The target is the ribonuclease P protein component from Candidatus Levybacteria.

Target sequence: MFKKGLRLPKSTKFTKENQISSSFFLIKIAENGTDFNRFGVIVSKKIDKRATVRNRIKRQIRHCVEENKNDLPIGRDILILVRNDIKNKETKEICKSIAEIFRKIK

Starting binder sequence: GISAQEAFKEMIAAAEKMEKMSEKDAAKYGRNLLKDLENRGIDFDKDLKLLSKDEIKSLGRFARLISYGDDPSDDFLAAWYTLQ

Predicted starting complex, target first:
């Protein structure tokens, strides 16, 4: 779970024009009018029905976000949707994907 | 089974009720409806695509009302955000 001030609020609205697709993720981006970034992660039950597996994946992704968040512009709301089963991927592979995407966010 | 249009109408009606509930109760009510719709044959990845753009946008209220808690796992939310 991200720190309280850094969680994506319910009110954030995203558009198709501001998103990045990869093999692992669909990442949606919105400007938020603040001087800090906020994050959300969705791992649906279609990825794995077991909550323990989904929670492990969420923890891996949060770790990778923390490792790479300083590459982002300020004032972004960022939603990370898992597109494919990544439960067997090493954390460093997940983080490489996150880092590549974050460098594309303007 | 029910159609995507019937599921849409149920979710819209539920959102009207959910706005009168606490955030916790609204999320529980809405997630119970989602489970019921899945049991009745709805596949959100396929069926939300059958709705119009305006109908998808209208489900935003339901989506926000079920977003109580951290980092949700609902198949509906994944599908809905994909189509935004």
């Amino acid at each position: 779970m991200f720190k309280k001030g850094l969680r994506l609020p319910k009110s954030t609205k995203f558009t198709k024009e501001n998103q990045i697709s990869s093999s692992f993720f669909l990442i949606k981006i919105a400007e938020n009018g603040t001087d800090f970034n906020r994050f959300g992660v969705i791992v649906s039950k279609k990825i794995d029905k077991r909550a323990t597996v989904r929670n492990r994946i969420k923890r891996q992704i949060r770790h990778c976000v923390e490792e790479n968040k300083n590459d982002l512009p300020i004032g972004r709301d960022i939603l990370i949707l898992v597109r494919n089963d990544i439960k067997n991927k090493e954390t460093k592979e997940i983080c490489k994907s996150i880092a590549e995407i974050f460098r594309k966010i303007k | 089974g029910i159609s995507a249009q019937e599921a849409f109408k149920e979710m819209i009606a539920a959102a009207e009720k959910m706005e009168k509930m606490s955030e916790k109760d609204a999320a529980k009510y809405g997630r119970n409806l989602l489970k019921d719709l899945e049991n009745r044959g709805i596949d959100f990845d396929k069926d939300l695509k059958l709705l119009s753009k305006d109908e998808i946008k209208s489900l935003g209220r339901f989506a926000r009302l079920i977003s109580y808690g951290d980092d949700p796992s609902d198949d509906f939310l994944a599908a809905w955000y994909t189509l935004q």

Both the structures and the effects described here come from a structure prediction model, not from measurement, and real binding may differ.

### Candidate 1: P72F and T82D

This pair of substitutions on the binder is predicted to be damaging compared with the starting design. P72, in the loop before helix 5, rests on the target's I42; F72 only comes near K45. T82, on helix 5, packs against the target's L26, and D82 keeps just a marginal contact there. The binder also shifts, and D71 loses its contacts with the target's K58 and R62. A charged aspartate is probably a poor match for a greasy leucine, but the two edits can't be separated.

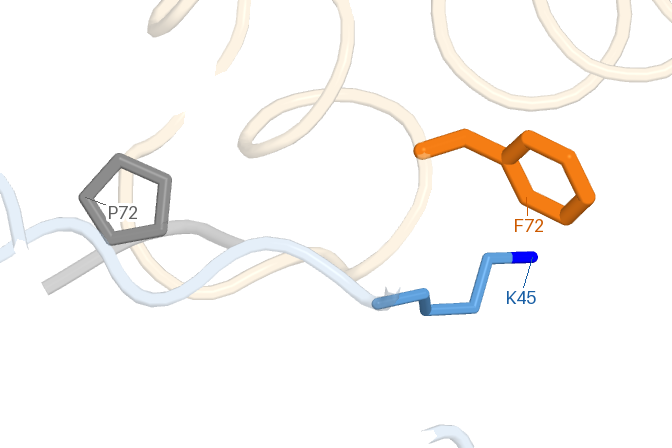
Close-up of P72F, with the old binder laid onto the new pose and target residue K45 drawn; the old side chain is gray, the new one orange and the target blue. Throughout, dashed lines are the polar contacts of just the one model drawn; the description keeps to bonds found in a majority of the models.

### Candidate 2: P72W and Y81F

Still built on the starting design, this pair has a negative predicted effect. W72 reaches more of the target than P72 did, touching L8, I42 and L79. Y81, on helix 5, sits among the target's F14, I42, L79 and L81, and its backbone hydrogen-bonds to K28. F81 keeps most of that packing but loses L81 and the hydrogen bond. D71 again lets go of K58 and R62. The extra tryptophan contact evidently doesn't make up for the rest, though the pair hides which change costs more.

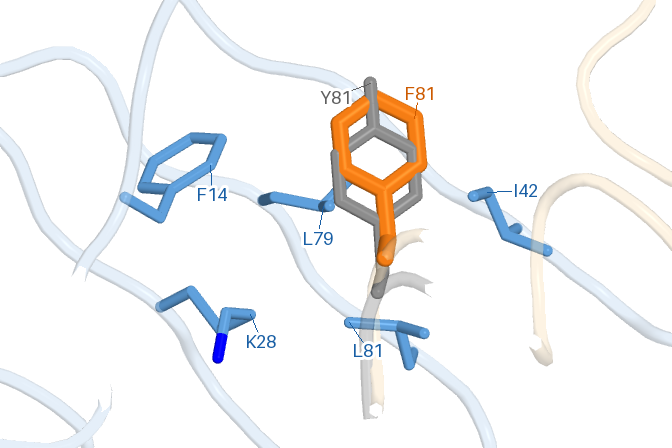
Close-up of Y81F with target residues F14, K28, I42, L79 and L81.

### Candidate 3: T82L

Alone on the starting design, T82L is a predicted loss. On paper, leucine should suit the target's L26 better than threonine does, yet L82 makes only slight contact with L26 and K16. Elsewhere, D71 loses K58 and R62, and S73 loses a backbone hydrogen bond with K45. The likely lesson is that a more hydrophobic side chain doesn't help if it fails to settle against its neighbor.

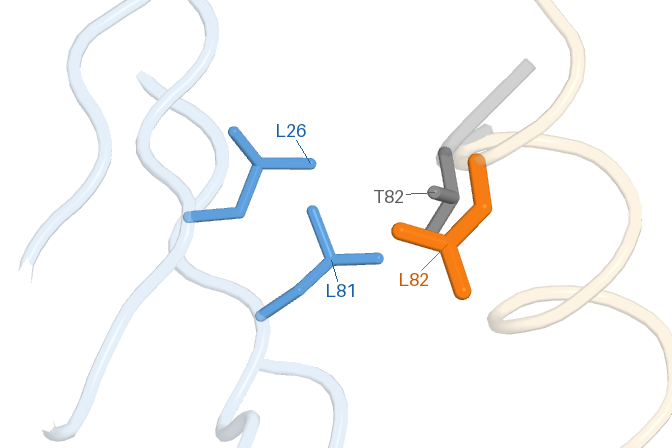
Close-up of T82L with target residues L26 and L81.

### Candidate 4: P72L and Y81L

Against the same starting design, these two substitutions are predicted to be damaging. L72 has no steady contact with the target, where P72 had I42. L81 retains the backbone hydrogen bond to K28 and some packing on L79, but gives up F14, I42 and L81 of the target. Leucine has no aromatic ring, so it probably fills this pocket less well than tyrosine. The change at 72 may share the blame.

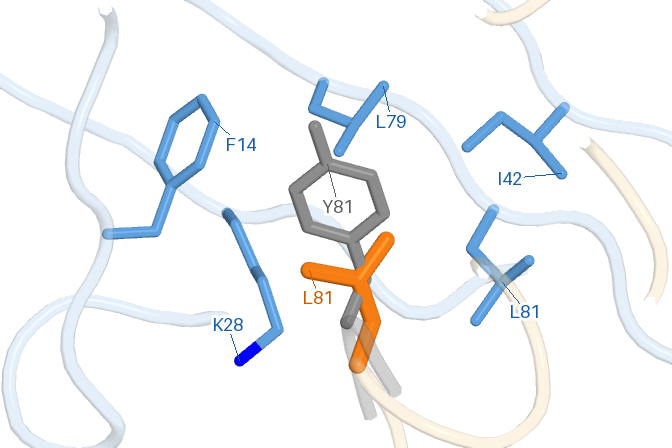
Close-up of Y81L with target residues F14, K28, I42, L79 and L81.

### Candidate 5: L77E

The predicted effect of L77E on the starting design is negative. L77, on helix 5, lies at the edge of the interface, just within reach of the target's I42. E77 loses even that. D71 also loses K58 and R62, and S73 its backbone bond with K45. Putting a charge beside an isoleucine is a plausible reason for the loss, since nothing there can pair with it.

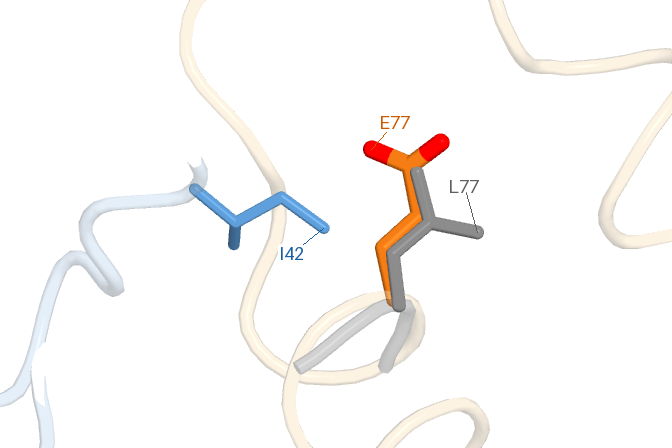
Close-up of L77E with target residue I42.

### Candidate 6: D43E and L83K

Together, these substitutions bring a predicted loss relative to the starting design. D43, in a loop, forms a salt bridge with the target's K46; E43 carries the same charge but makes no steady contact. At the end of helix 5, K83 gains a backbone hydrogen bond to K16, but its side chain adds positive charge near a lysine. The pose shifts as well, so the cause can't be pinned to either edit.

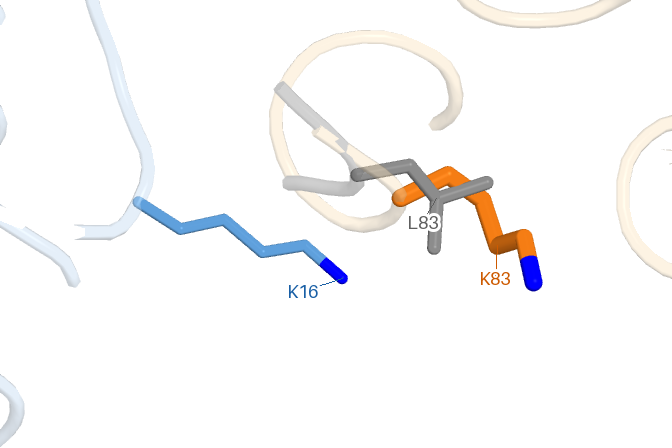
Close-up of L83K with target residue K16.

### Candidate 7: E23K and A27Q

This pair, both on helix 2, is predicted to be advantageous over the starting design, and both edits are carried forward. The contacts at the two sites don't explain it. E23 had a salt bridge with the target's K10, while K23 sets a like charge close to it; Q27 adds only a faint touch on K10. The binder does shift, and D71 trades its K58 contacts for a salt bridge with R54 and packing on K45. That rearrangement may matter more than the new side chains themselves.

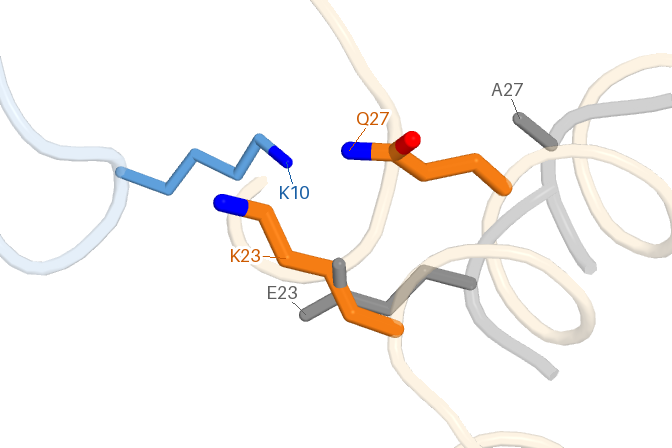
Close-up of E23K and A27Q with target residue K10.

### Candidate 8: S67D

Added to the best design so far, S67D is a further predicted gain, and it too is kept. S67, in the loop before helix 5, was only grazing the target's K10. D67 forms a salt bridge with R7, and next door Y68 now packs on R7 and hydrogen-bonds to R7 and to the backbone of L8. Losses at D45 and L77 are outweighed in the prediction. Acid facing arginine is the simplest explanation.

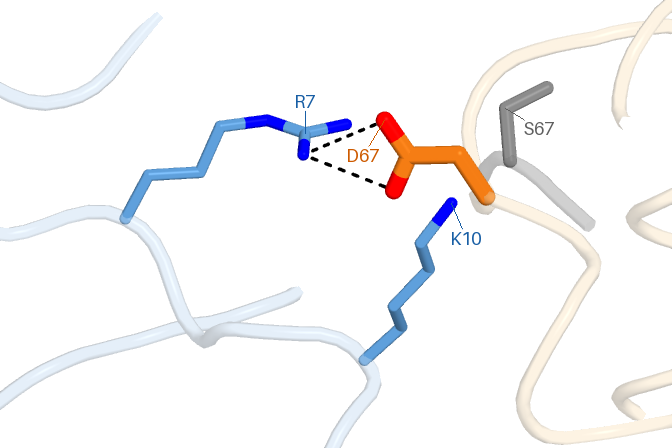
Close-up of S67D with target residues R7 and K10.

### Candidate 9: E38Q and D74E

Measured against the best design so far, which now carries E23K, A27Q and S67D, this pair is predicted to be damaging. E38, on helix 2, has a salt bridge with the target's K45; neutral Q38 barely meets it. E74, on helix 5, holds on to D74's I42 packing and K58 salt bridge, and adds a hydrogen bond to the backbone of V43. Yet D67 and Y68 lose their contacts with R7. Losing the charge at 38 is a likely contributor, but not an isolated one.

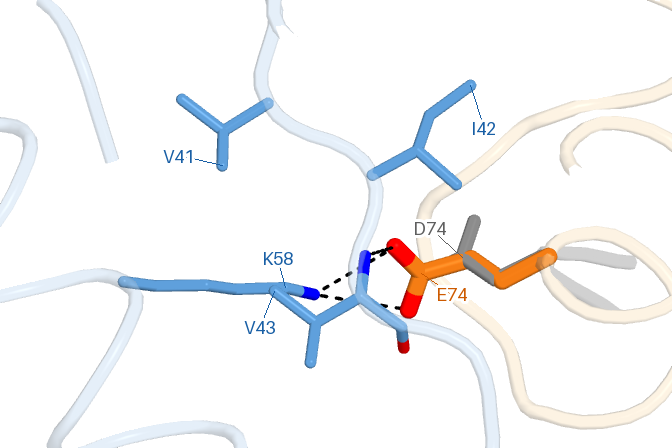
Close-up of D74E with target residues V41, I42, V43 and K58.

### Candidate 10: Q84A

Q84A has a negative predicted effect. In the best design so far, the backbone of Q84, the binder's last residue, hydrogen-bonds to the target's K28. A84 keeps only marginal contact with K28 and K16. Alanine has the same backbone, so the lost bond suggests that the chain end no longer sits as well, perhaps because the polar side chain is gone.

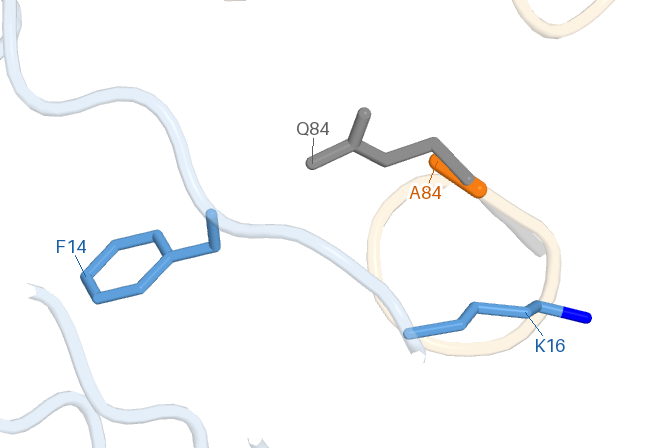
Close-up of Q84A with target residues F14 and K16.

### Candidate 11: D67P and Y68F

These neighboring loop substitutions give a predicted loss against the best design so far. P67 can't replace the salt bridge between D67 and the target's R7. F68 still packs on L8 and I42, but Y68's contacts with R7 and G40 and both of its hydrogen bonds disappear. D45 regains a salt bridge with K46, without rescuing the design. Charge and polarity are both lost here, so the shares are unclear.

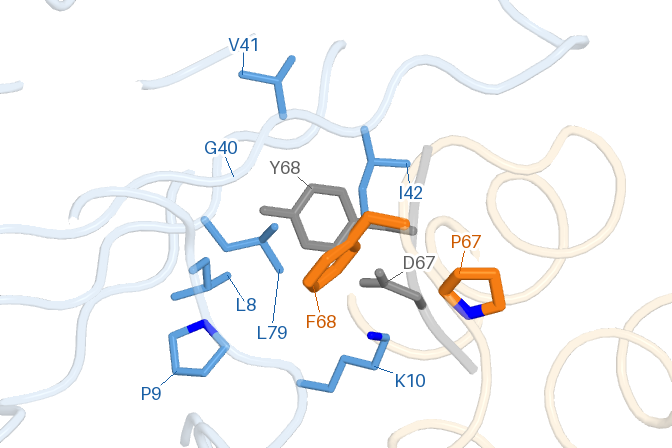
Close-up of Y68F and D67P with target residues L8, P9, K10, G40, V41, I42 and L79.

### Candidate 12: Y68S

Y68S is predicted to be strongly damaging to the best design so far. Y68 spans R7, L8, G40 and I42 of the target, joining packing with hydrogen bonds. With S68, the model can no longer place the binder with confidence, so there are no new contacts worth reading. The small serine presumably leaves most of the tyrosine's space empty.

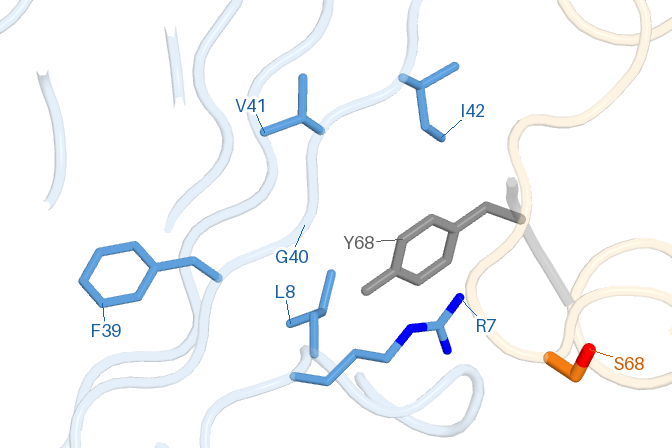
Close-up of Y68S, laid onto the earlier design's pose, with target residues R7, L8, F39, G40, V41 and I42.

### Candidate 13: L65M

L65M is predicted to be tolerated, with essentially no change, and the best design so far stays as it was. On helix 4, both L65 and M65 barely reach the target's K10. The two side chains are similar in size and both hydrophobic, which fits the neutral result. D45 regains its salt bridge with K46, but no clear benefit follows.

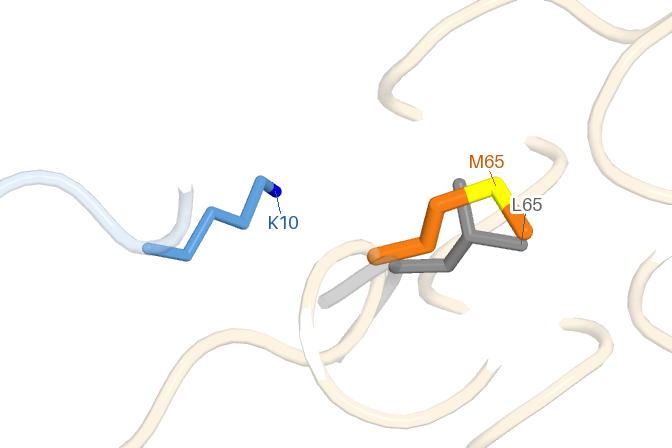
Close-up of L65M with target residue K10.

### Candidate 14: Y68F

By itself on the best design so far, Y68F is a predicted loss, less severe than that of Y68S. F68 packs on the target's L8, I42 and L79, but the hydrogen bonds to R7 and L8 are gone, as is the packing on R7. D67 also switches its salt bridge from R7 to K10. The ring appears to do part of the work and the tyrosine's hydroxyl the rest.

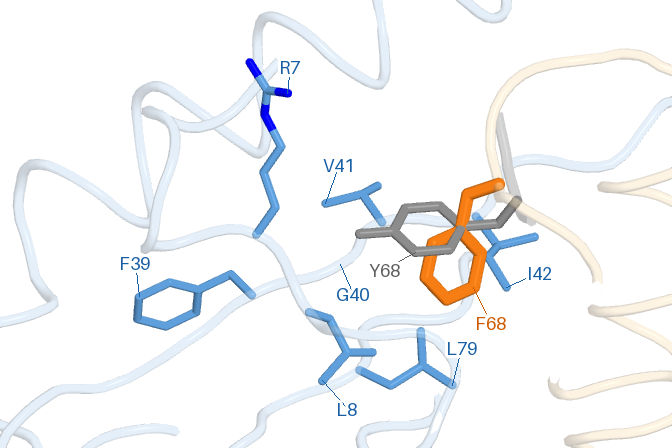
Close-up of Y68F with target residues R7, L8, F39, G40, V41, I42 and L79.

### Candidate 15: D45Y

D45Y is predicted to be heavily damaging to the best design so far. At the start of the change D45, on helix 3, packs on the target's K46, and Y45 does too. What disappears is the negative charge beside a lysine, along with Q84's distant backbone bond to K28. The charge is a reasonable suspect, though the contacts don't fully account for so large a drop.

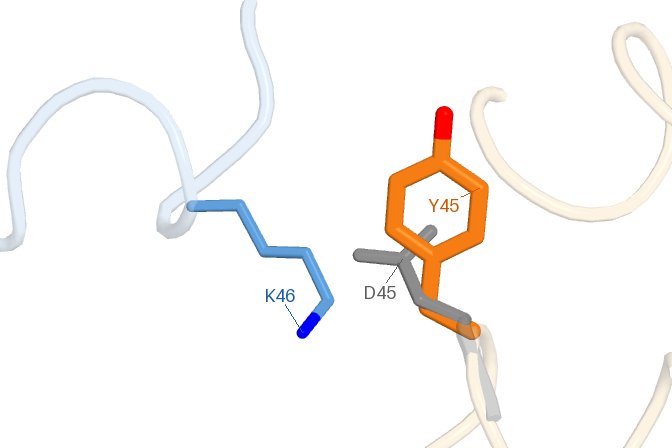
Close-up of D45Y with target residue K46.

### Candidate 16: Y81W

The predicted effect of Y81W is negative against the best design so far. W81 reproduces every listed contact of Y81: packing on the target's F14, K28, I42, L79 and L81, and the backbone bond to K28. Only Q84's bond to K28 is lost nearby. Tryptophan's greater bulk may strain a site that tyrosine already fills, but the contacts don't prove it.

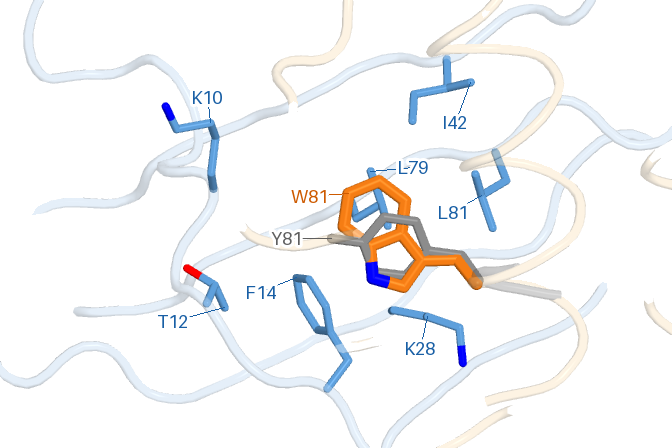
Close-up of Y81W with target residues K10, T12, F14, K28, I42, L79 and L81.

### Candidate 17: L77Y

L77Y brings a large predicted loss to the best design so far. Y77 actually packs on the target's I42, which L77 barely reaches. In exchange, D71 loses its salt bridge with R54 and Q84 its backbone bond to K28. The larger side chain probably gains its local contact at the expense of the surrounding fit.

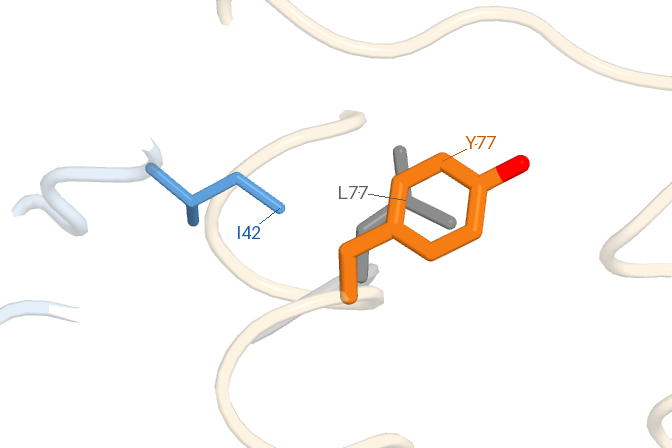
Close-up of L77Y with target residue I42.

### Candidate 18: D67G and Y81F

This pair is predicted to be severely damaging to the best design so far. G67 has no side chain to meet the target's R7, and Y68 loses its contacts with R7 and its bond to L8. F81 keeps most of the packing but drops L81 and the backbone bond to K28. Removing the acid plausibly hurts, though the two edits aren't separated.

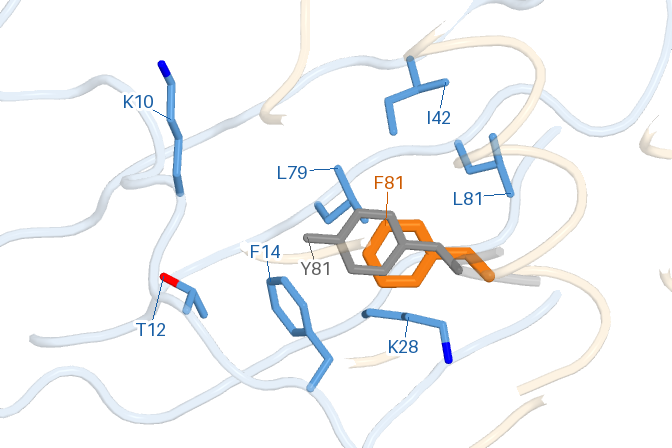
Close-up of Y81F with target residues K10, T12, F14, K28, I42, L79 and L81.

### The overall best and what this target wants

The best design overall is the starting binder plus E23K, A27Q and S67D, predicted to be far better than the start, with a confidently modelled interface.

Final binder sequence: GISAQEAFKEMIAAAEKMEKMSKKDAQKYGRNLLKDLENRGIDFDKDLKLLSKDEIKSLGRFARLIDYGDDPSDDFLAAWYTLQ

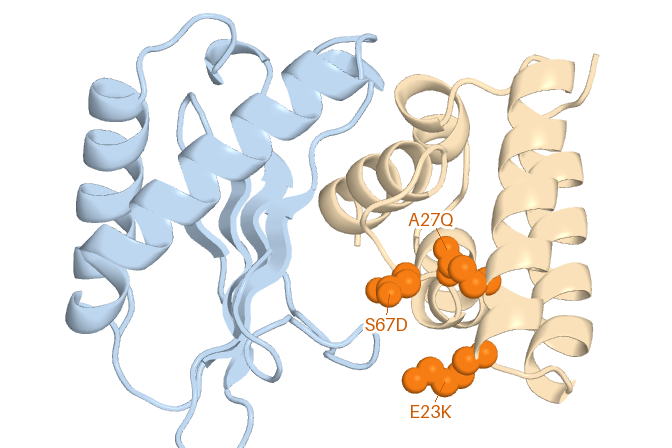
The whole final complex, with the target pale blue, the binder pale orange and the side chains that differ from the start as orange spheres.

The predictions favor a binder that pairs acids with this target's many lysines and arginines around a small aromatic core. Y68 and Y81 carry that core. At 68, the model wants an aromatic ring with a polar hydroxyl: phenylalanine is worse and serine much worse. At 81, tryptophan alone is worse, while phenylalanine and leucine were tried only in losing pairs.

Around them, keep D67 for R7, D45 near K46, and probably E38 for K45; D71 and D74 also form salt bridges, with R54 and K58. The gain from E23K with A27Q shows that charge matching isn't the whole story. Keep Q84 at the chain end, and leave L77 alone, since both a charge and a bulky ring are predicted to hurt there. T82 disfavors leucine, and P72 never improved in any pair, though it wasn't tested alone. Above all, avoid judging a substitution by its local contact only: several larger side chains touch as much of the target or more, and are still predicted to be worse.